# Substitutions in a nanobody against an SIS domain-containing protein

The starting design is a 125-residue nanobody (VHH), and the modelling cannot place it reliably on its target, an SIS domain-containing protein from Actinomycetes. All structures and binding effects here are computational predictions, with no experimental measurement behind them.

Target sequence: MKAASADTPALRYDDRLRRRSSAELLRGQLVTAERTNVLAALTSIDTDPAVLAAAVSLVAARRRTVVGVGRSHIHAQLFEHSLRAALGGVTVLGVDLEESVDALTDFGSTDCLVAFSFRRYRGHTISVAEIAARAGASVVAITDAAESPIAEFASSVIVVPTEGGSHLDSPTSITLVGHVLSTLASARAKGARRRLGARELLEEQLLDYTVRPSQGDA

Starting nanobody: DVQLVESGGGLVQPGGSLRLSCAASGRTDGILSIGWFRQAPGKAREFVVAINKEGYTFDAVSLEGRFTISRDNAKNTVYLQINSLRPEDTAVYYCASRDKVGAGVIFQPEAYAYWGQGTLVTVSS

Predicted starting complex, target first:
């Protein structure tokens, strides 16, 4: 029985203080790391010609496929969702074999693949990028290092700083790059305003049955 | 600038093996990947294998894994091990270096800024 060593008020007080100080230290480390990552990402977006080149490739393609596995699949889904508001022919791939085969079967020079690939570099994403590149598609890689394996198959490489003050890689800069890239592609797309308007009208038709304003309108 | 010097070519019997070397000098700290290409008489230059800065390797699918690349960072040298040599492997083998992402994909010659002068491999009975 170890209860006797743990039961002085001074020891309990010291333990509570230590736990609180550790959390405050961690918060400070996380905020500092996120600030650094976001500033680096903003500088890179502002100065790297790869970001604009990627937007051009996305718009020039007839079809756009976005791939990612694990956490990168979530980033791929968000990017695809943002992009399809302004561009047609946008799909997302995860790790599913049948869906990947179906998507890649007719890949060619009119396709653009956007791949989210970060350490530990899931092999499926690398294989999809290699197949796409060999088929003549444009490949945009969003990754953590210029020397990552996905970069070897990409015509545009966007390097995103993701290391932070904790063991978890930060999603913030990845999301930021995806937001800027989808916005740039949308701004360049002919007919994007019409597409957005048409989508809004369809949303109004499908959100609800007829909902009539009450007397007094509020 | 980067200078690349290939060595180790020669005459080999079918079924034999050969190891080629590519020694890099000059501004080598900017190299992202080193690749091997080959050119048979009357044919276009063909991708063989490459290795990037992180040590990942990339093979030409048609070569059936008979070509292995490795690197000795202390000597700034990349090796190409060729096994089970066949007469169709007769070619001039070139080492090339790539120093930019996005200049082209790793299996395309256009992605490579610096090239060696080549070393001849002849496979005959």
């Amino acid at each position: 029985m170890k209860a006797a060593s743990a039961d002085t008020p001074a020891l309990r007080y010291d333990d509570r203080l230590r736990r609180r100080s550790s959390a405050e230290l961690l918060r400070g480390q996380l905020v500092t790391a996120e600030r650094t990552n976001v500033l680096a990402a903003l500088t890179s977006i502002d100065t790297d010609p790869a970001v604009l080149a990627a937007a051009v490739s996305l718009v020039a393609a007839r079809r756009r496929t976005v791939v990612g596995v694990g956490r990168s699949h979530i980033h791929a889904q968000l990017f695809e969702h943002s992009l399809r508001a302004a561009l047609g022919g946008v799909t997302v791939l995860g790790v599913d074999l049948e869906e990947s085969v179906d998507a890649l079967t007719d890949f060619g020079s009119t396709d653009c693949l956007v791949a989210f690939s970060f350490r530990r570099y899931r092999g499926h994403t690398i294989s999809v990028a290699e197949i796409a590149a060999r088929a003549g598609a444009s490949v945009v890689a969003i990754t953590d290092a210029a020397e990552s394996p996905i970069a070897e198959f990409a015509s545009s490489v966007i390097v995103v700083p993701t290391e932070g003050g904790s063991h978890l890689d930060s999603p913030t800069s990845i999301t930021l790059v995806g937001h800027v890239l989808s916005t740039l592609a949308s701004a360049r797309a002919k007919g994007a305003r019409r597409r957005l308007g048409a989508r809004e009208l369809l949303e109004e038709q499908l959100l609800d049955y007829t909902v009539r304003p009450s007397q007094g309108d509020a | 600038d980067v200078q690349l010097v290939e060595s180790g070519g020669g005459l080999v019997q079918p079924g034999g093996s050969l190891r080629l070397s590519c020694a890099a000098s000059g501004r080598t700290d900017g190299i992202l990947s080193i690749g091997w290409f080959r050119q048979a008489p009357g044919k276009a230059r063909e991708f063989v294998v490459a290795i990037n800065k992180e040590g990942y390797t990339f093979d030409a699918v048609s070569l059936e894994g008979r070509f292995t690349i490795s690197r000795d960072n202390a000597k700034n040298t990349v090796y190409l091990q060729i096994n089970s040599l066949r007469p169709e492997d007769t070619a001039v083998y070139y080492c090339a270096s790539r120093d930019k992402v996005g200049a082209g994909v790793i299996f395309q010659p256009e992605a490579y800024a610096y090239w060696g002068q080549g070393t001849l491999v002849t496979v005959s009975s």

Residues are numbered sequentially along each chain, not by an antibody scheme. Each step modifies the best design so far, called the parent, and is compared with it.

## Step 1: I106K

I106K, in the binder's CDR3, is predicted to be deleterious. A branched hydrocarbon becomes a flexible, positively charged side chain, but neither version has a dependable pose from which to read a cause. I106 stays.

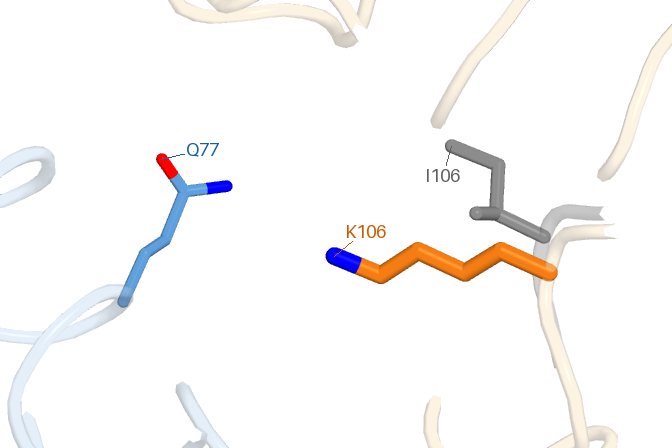
I106K near target Q77, with the old binder laid onto the new pose; the old side chain is gray, the new one orange and target residues blue. Each close-up shows one of several predicted models, with close polar atoms joined by dashes; some don't hold up in repeat predictions, and the text doesn't count them.

## Step 2: I106W

With I106W, the nanobody is predicted to bind worse. The large aromatic ring offers more nonpolar surface, yet the placement remains uncertain and gives no explanation. The starting design is still the parent.

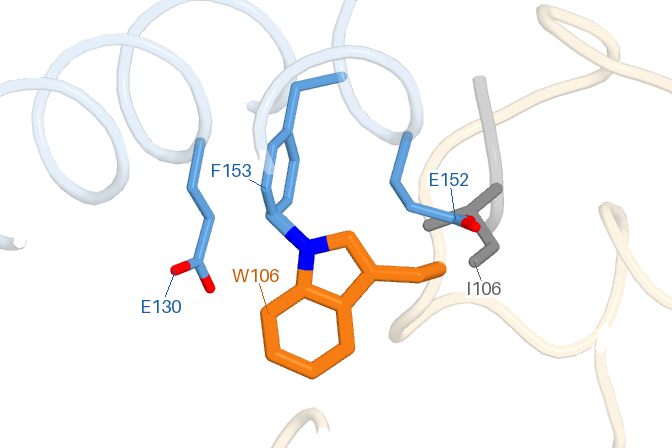
I106W with target E130, E152 and F153.

## Step 3: D59L and R98L

Combining D59L in CDR2 with R98L in CDR3 gives a predicted loss. Two charged side chains become hydrophobic without the binder settling on a site. Their effects cannot be separated, and both are dropped.

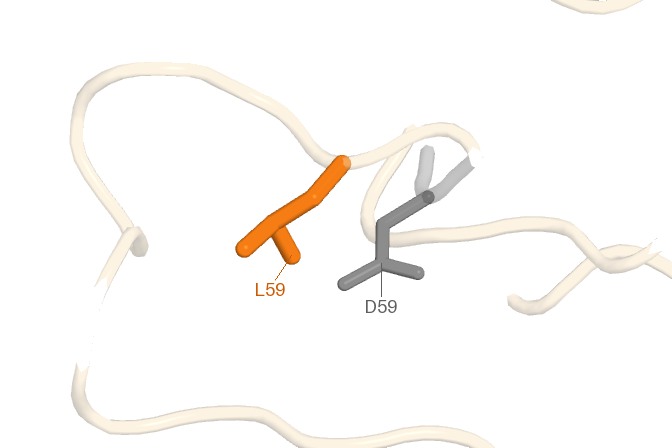
D59L, with no target residue near enough to draw.

## Step 4: L32S and N52D

The variant carrying L32S in CDR1 and N52D in CDR2 is inferior by the score. One substitution removes hydrophobic bulk and the other adds negative charge. With the pose still unresolved, the cause is unknown, and neither is kept.

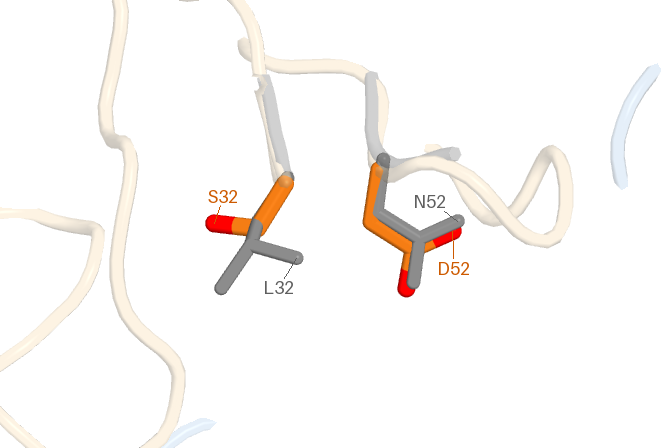
N52D and L32S, with the old binder laid onto the new pose and no target residue in drawing range.

## Step 5: V105S

V105S in CDR3 brings a large predicted gain and gives a new parent. The binder now has a defined pose, in which S105 rests against target F153 and forms a backbone-to-backbone hydrogen bond with target A154.

Valine has the same backbone groups, so the bond does not itself require serine. A plausible inference is that the smaller, unbranched side chain lets the loop approach closely enough for the main chains to pair.

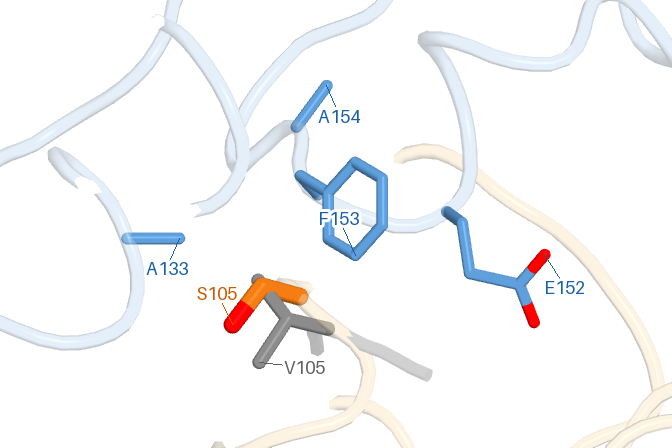
V105S with target A133, E152, F153 and A154.

## Step 6: D59K and S105Y

With D59K and S105Y together, the design is predicted to bind far worse. In the parent, the backbone of D59 hydrogen-bonds to target R134, while S105 meets target F153 and A154. The variant can no longer be placed reliably.

Tyrosine may be too bulky for a close approach, or lysine may be repelled by the target's arginine. This step cannot distinguish the two, and both substitutions are discarded.

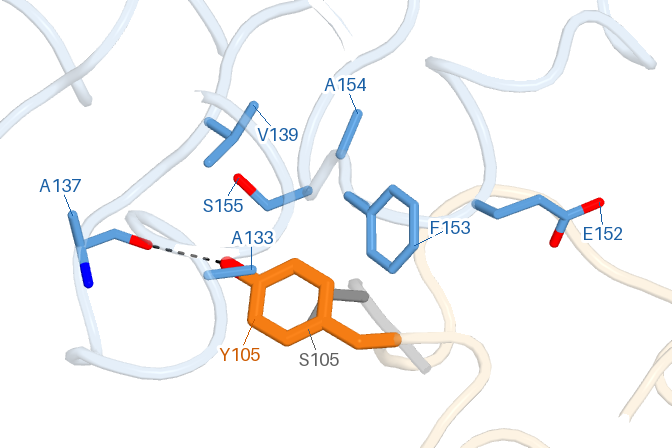
S105Y with target A133, A137, V139, E152, F153, A154 and S155.

## Step 7: I106H

I106H is predicted to be strongly deleterious. The parent's isoleucine lies against target E152 and F153 and shares a main-chain hydrogen bond with E152. With histidine, there is no trustworthy pose. A flat, polar ring probably fits this surface less well than an aliphatic side chain, and I106 is retained.

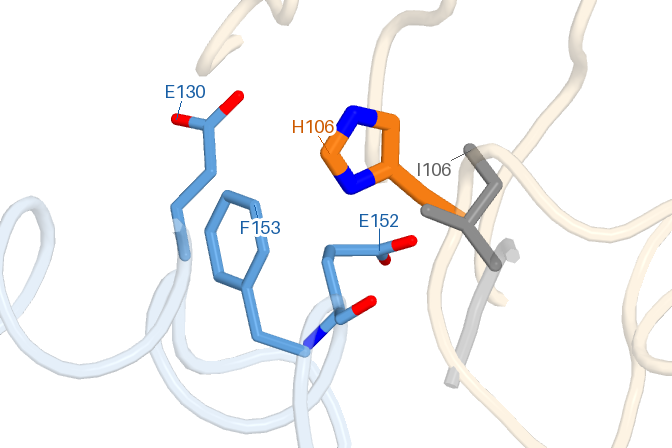
I106H with target E130, E152 and F153.

## Step 8: G102K

The CDR3 substitution G102K is a predicted loss. Glycine only grazes target A154, S155, S156 and V157, and lysine finds no lasting partner. The loop may need glycine's small size or backbone freedom here, so the parent keeps G102.

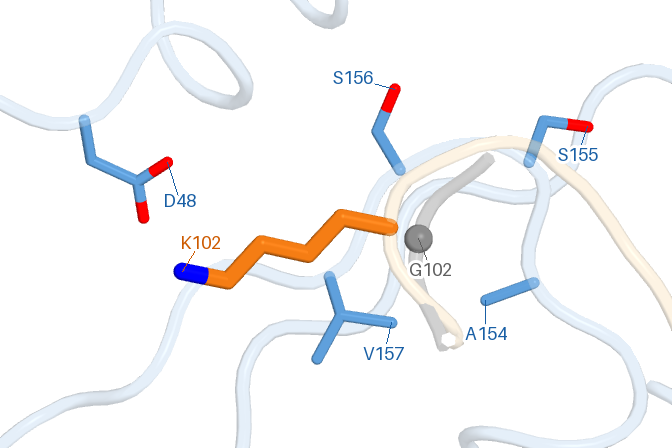
G102K with target D48, A154, S155, S156 and V157.

## Step 9: Q108Y

Q108Y in CDR3 is predicted to be neutral. Glutamine merely brushes target S155, whereas tyrosine hydrogen-bonds to the backbone of target A133, R134 and G136. Meanwhile, binder I106 loses its packing against target E152, which may offset the new bonds. The substitution is not carried forward.

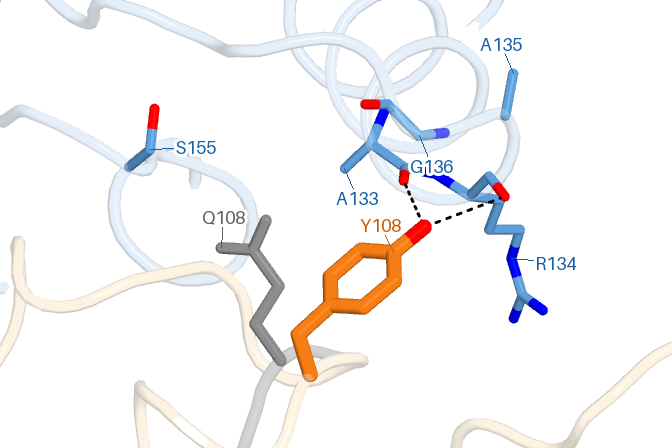
Q108Y with target A133, R134, A135, G136 and S155.

## Step 10: G102Q

G102Q leaves the design inferior by the score. Where glycine made only glancing contact, glutamine lies against target V157 and hydrogen-bonds to its backbone. These added contacts do not explain the result. Since lysine also fared worse, a long side chain here may distort the loop. Glycine stays.

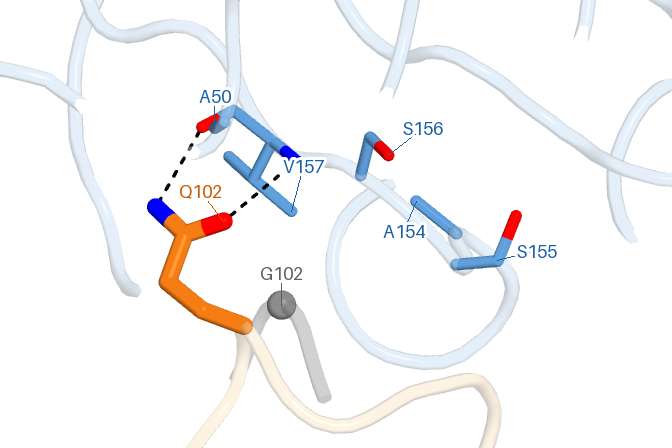
G102Q with target A50, A154, S155, S156 and V157.

## Step 11: S105D and I106L

The pair S105D and I106L is predicted to be deleterious. The binder shifts, and D105 sits against target A133 in place of serine's contacts with F153 and A154. L106 preserves isoleucine's packing and main-chain bond.

Elsewhere, binder D59 loses its bond to target R134, and binder V101 leaves target A151. Binder N52 and K53 gain contacts with target E147, while binder E54 trades one like-charged neighbour, target E152, for another, E147. An aspartate beside this acidic surface could drive the shift, but its effect is not isolated from leucine's. Neither is kept.

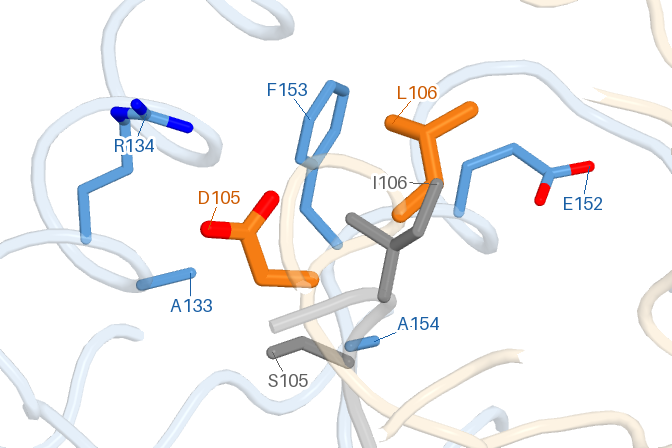
S105D and I106L with target A133, R134, E152, F153 and A154.

## Step 12: L32Y

With L32Y in CDR1, the nanobody is predicted to bind better and becomes the parent. Leucine had no persistent target contact, but the longer tyrosine reaches target E147 and leans on it.

Target E147 also gains a salt bridge with binder K53 and packing from binder V101, which gives up target V157. Binder R98 now hydrogen-bonds to the backbone of target E152, and binder E54 no longer sits close to that glutamate's charge. The ring seems to help seat the loops around the two acidic residues.

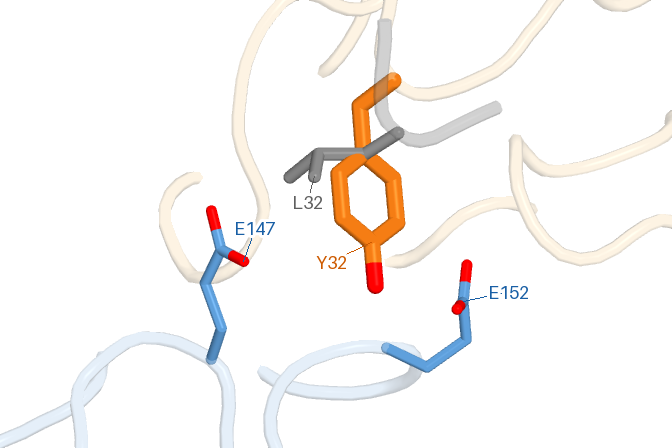
L32Y with target E147 and E152.

## Step 13: F58G

A predicted loss follows from F58G in CDR2. The phenyl ring covered target E152 and F153, and glycine maintains no contact. Binder Y56 picks up target E130 and F153, apparently without making up the difference.

Also lost are the K53 salt bridge to target E147, the R98 bond to the target E152 backbone and the G104 main-chain bond with target A154. F58 probably supports the interface beyond its own contacts, and it stays.

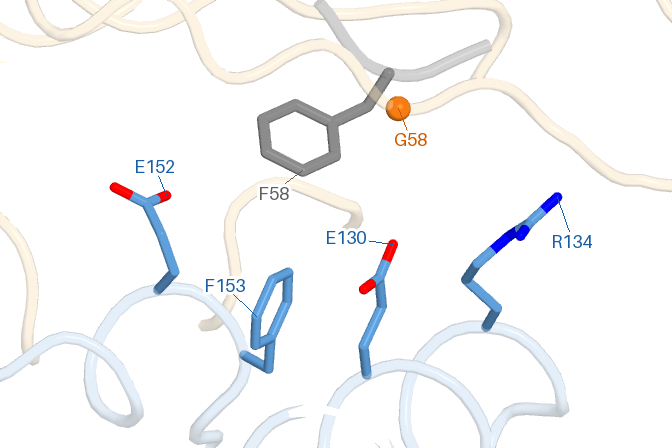
F58G with target E130, R134, E152 and F153.

## Step 14: V101N

V101N in CDR3 makes the design far inferior by the score. Valine nestles among target E147, A151 and E152, while asparagine only skims target A146. The same links from binder K53, R98 and G104 disappear as in the previous step. This suggests that valine's compact nonpolar packing holds the surrounding polar bonds in register, which an amide fails to do. V101 is retained.

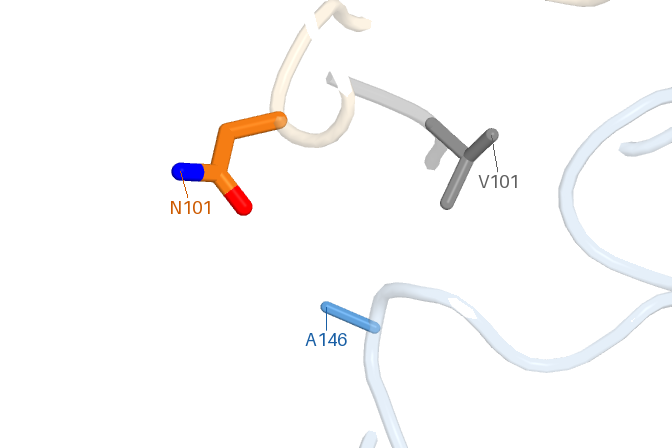
V101N near target A146, with the old binder laid onto the new pose.

## Step 15: E54N and A113D

Together, E54N in CDR2 and A113D in CDR3 are predicted to be beneficial, and both are kept. Neither position consistently touches the target before or after, so direct contacts offer no explanation. Removing a negative charge next to binder K53 might suit the acidic site, but neither substitution can be credited alone.

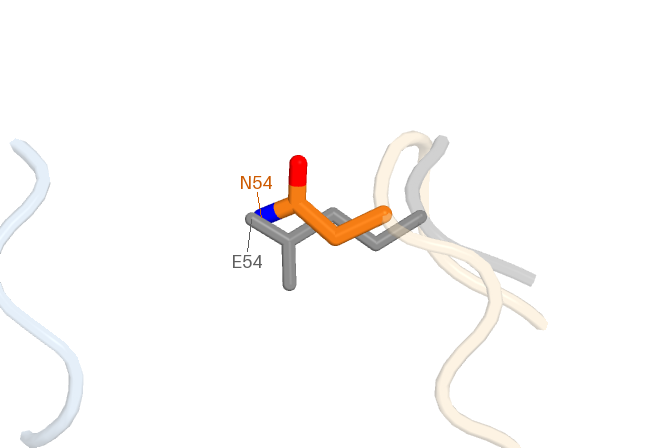
E54N, with no target residue close enough to show.

## The final design

The best design carries L32Y, E54N, V105S and A113D. It has a confidently modelled interface and is predicted to bind far better than the start.

Final nanobody: DVQLVESGGGLVQPGGSLRLSCAASGRTDGIYSIGWFRQAPGKAREFVVAINKNGYTFDAVSLEGRFTISRDNAKNTVYLQINSLRPEDTAVYYCASRDKVGAGSIFQPEAYDYWGQGTLVTVSS

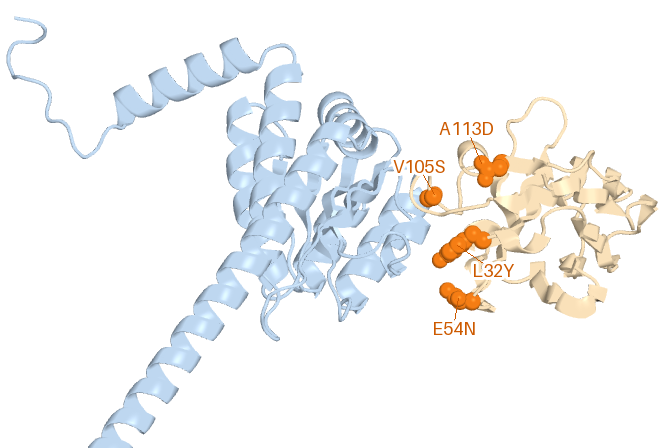
The whole final complex, with the target pale blue, the binder pale orange and side chains that differ from the start as orange spheres.

## What this target wants from a binder

The predictions favor a CDR3 that lies close along the target's main chain. In the final model, binder G102, G104 and I106 form backbone hydrogen bonds with target A151, A154 and E152, respectively. Small residues appear to suit this approach: glycine at 102 and serine at 105.

Nonpolar packing surrounds those bonds. The favored binder residues are aliphatic at V101 and I106, and aromatic at Y32, against target E147, and at F58, against target E152 and F153. Binder F107, never varied, covers target E130, A133, R134 and F153.

Polar partners complete the modelled site. Binder K53 and R98 form salt bridges with target E147 and E152, respectively, binder N52 hydrogen-bonds to target E152, and the backbone of binder D59 bonds to target R134.

The predictions disfavor long side chains at binder position 102, a polar replacement at 101 or 106, and removal of the ring at 58. Valine at 105 fares far worse than serine, while tyrosine and aspartate there are suspect but were tried only in pairs. Extra hydrogen bonds alone, as at 102 and 108, do not guarantee a predicted gain.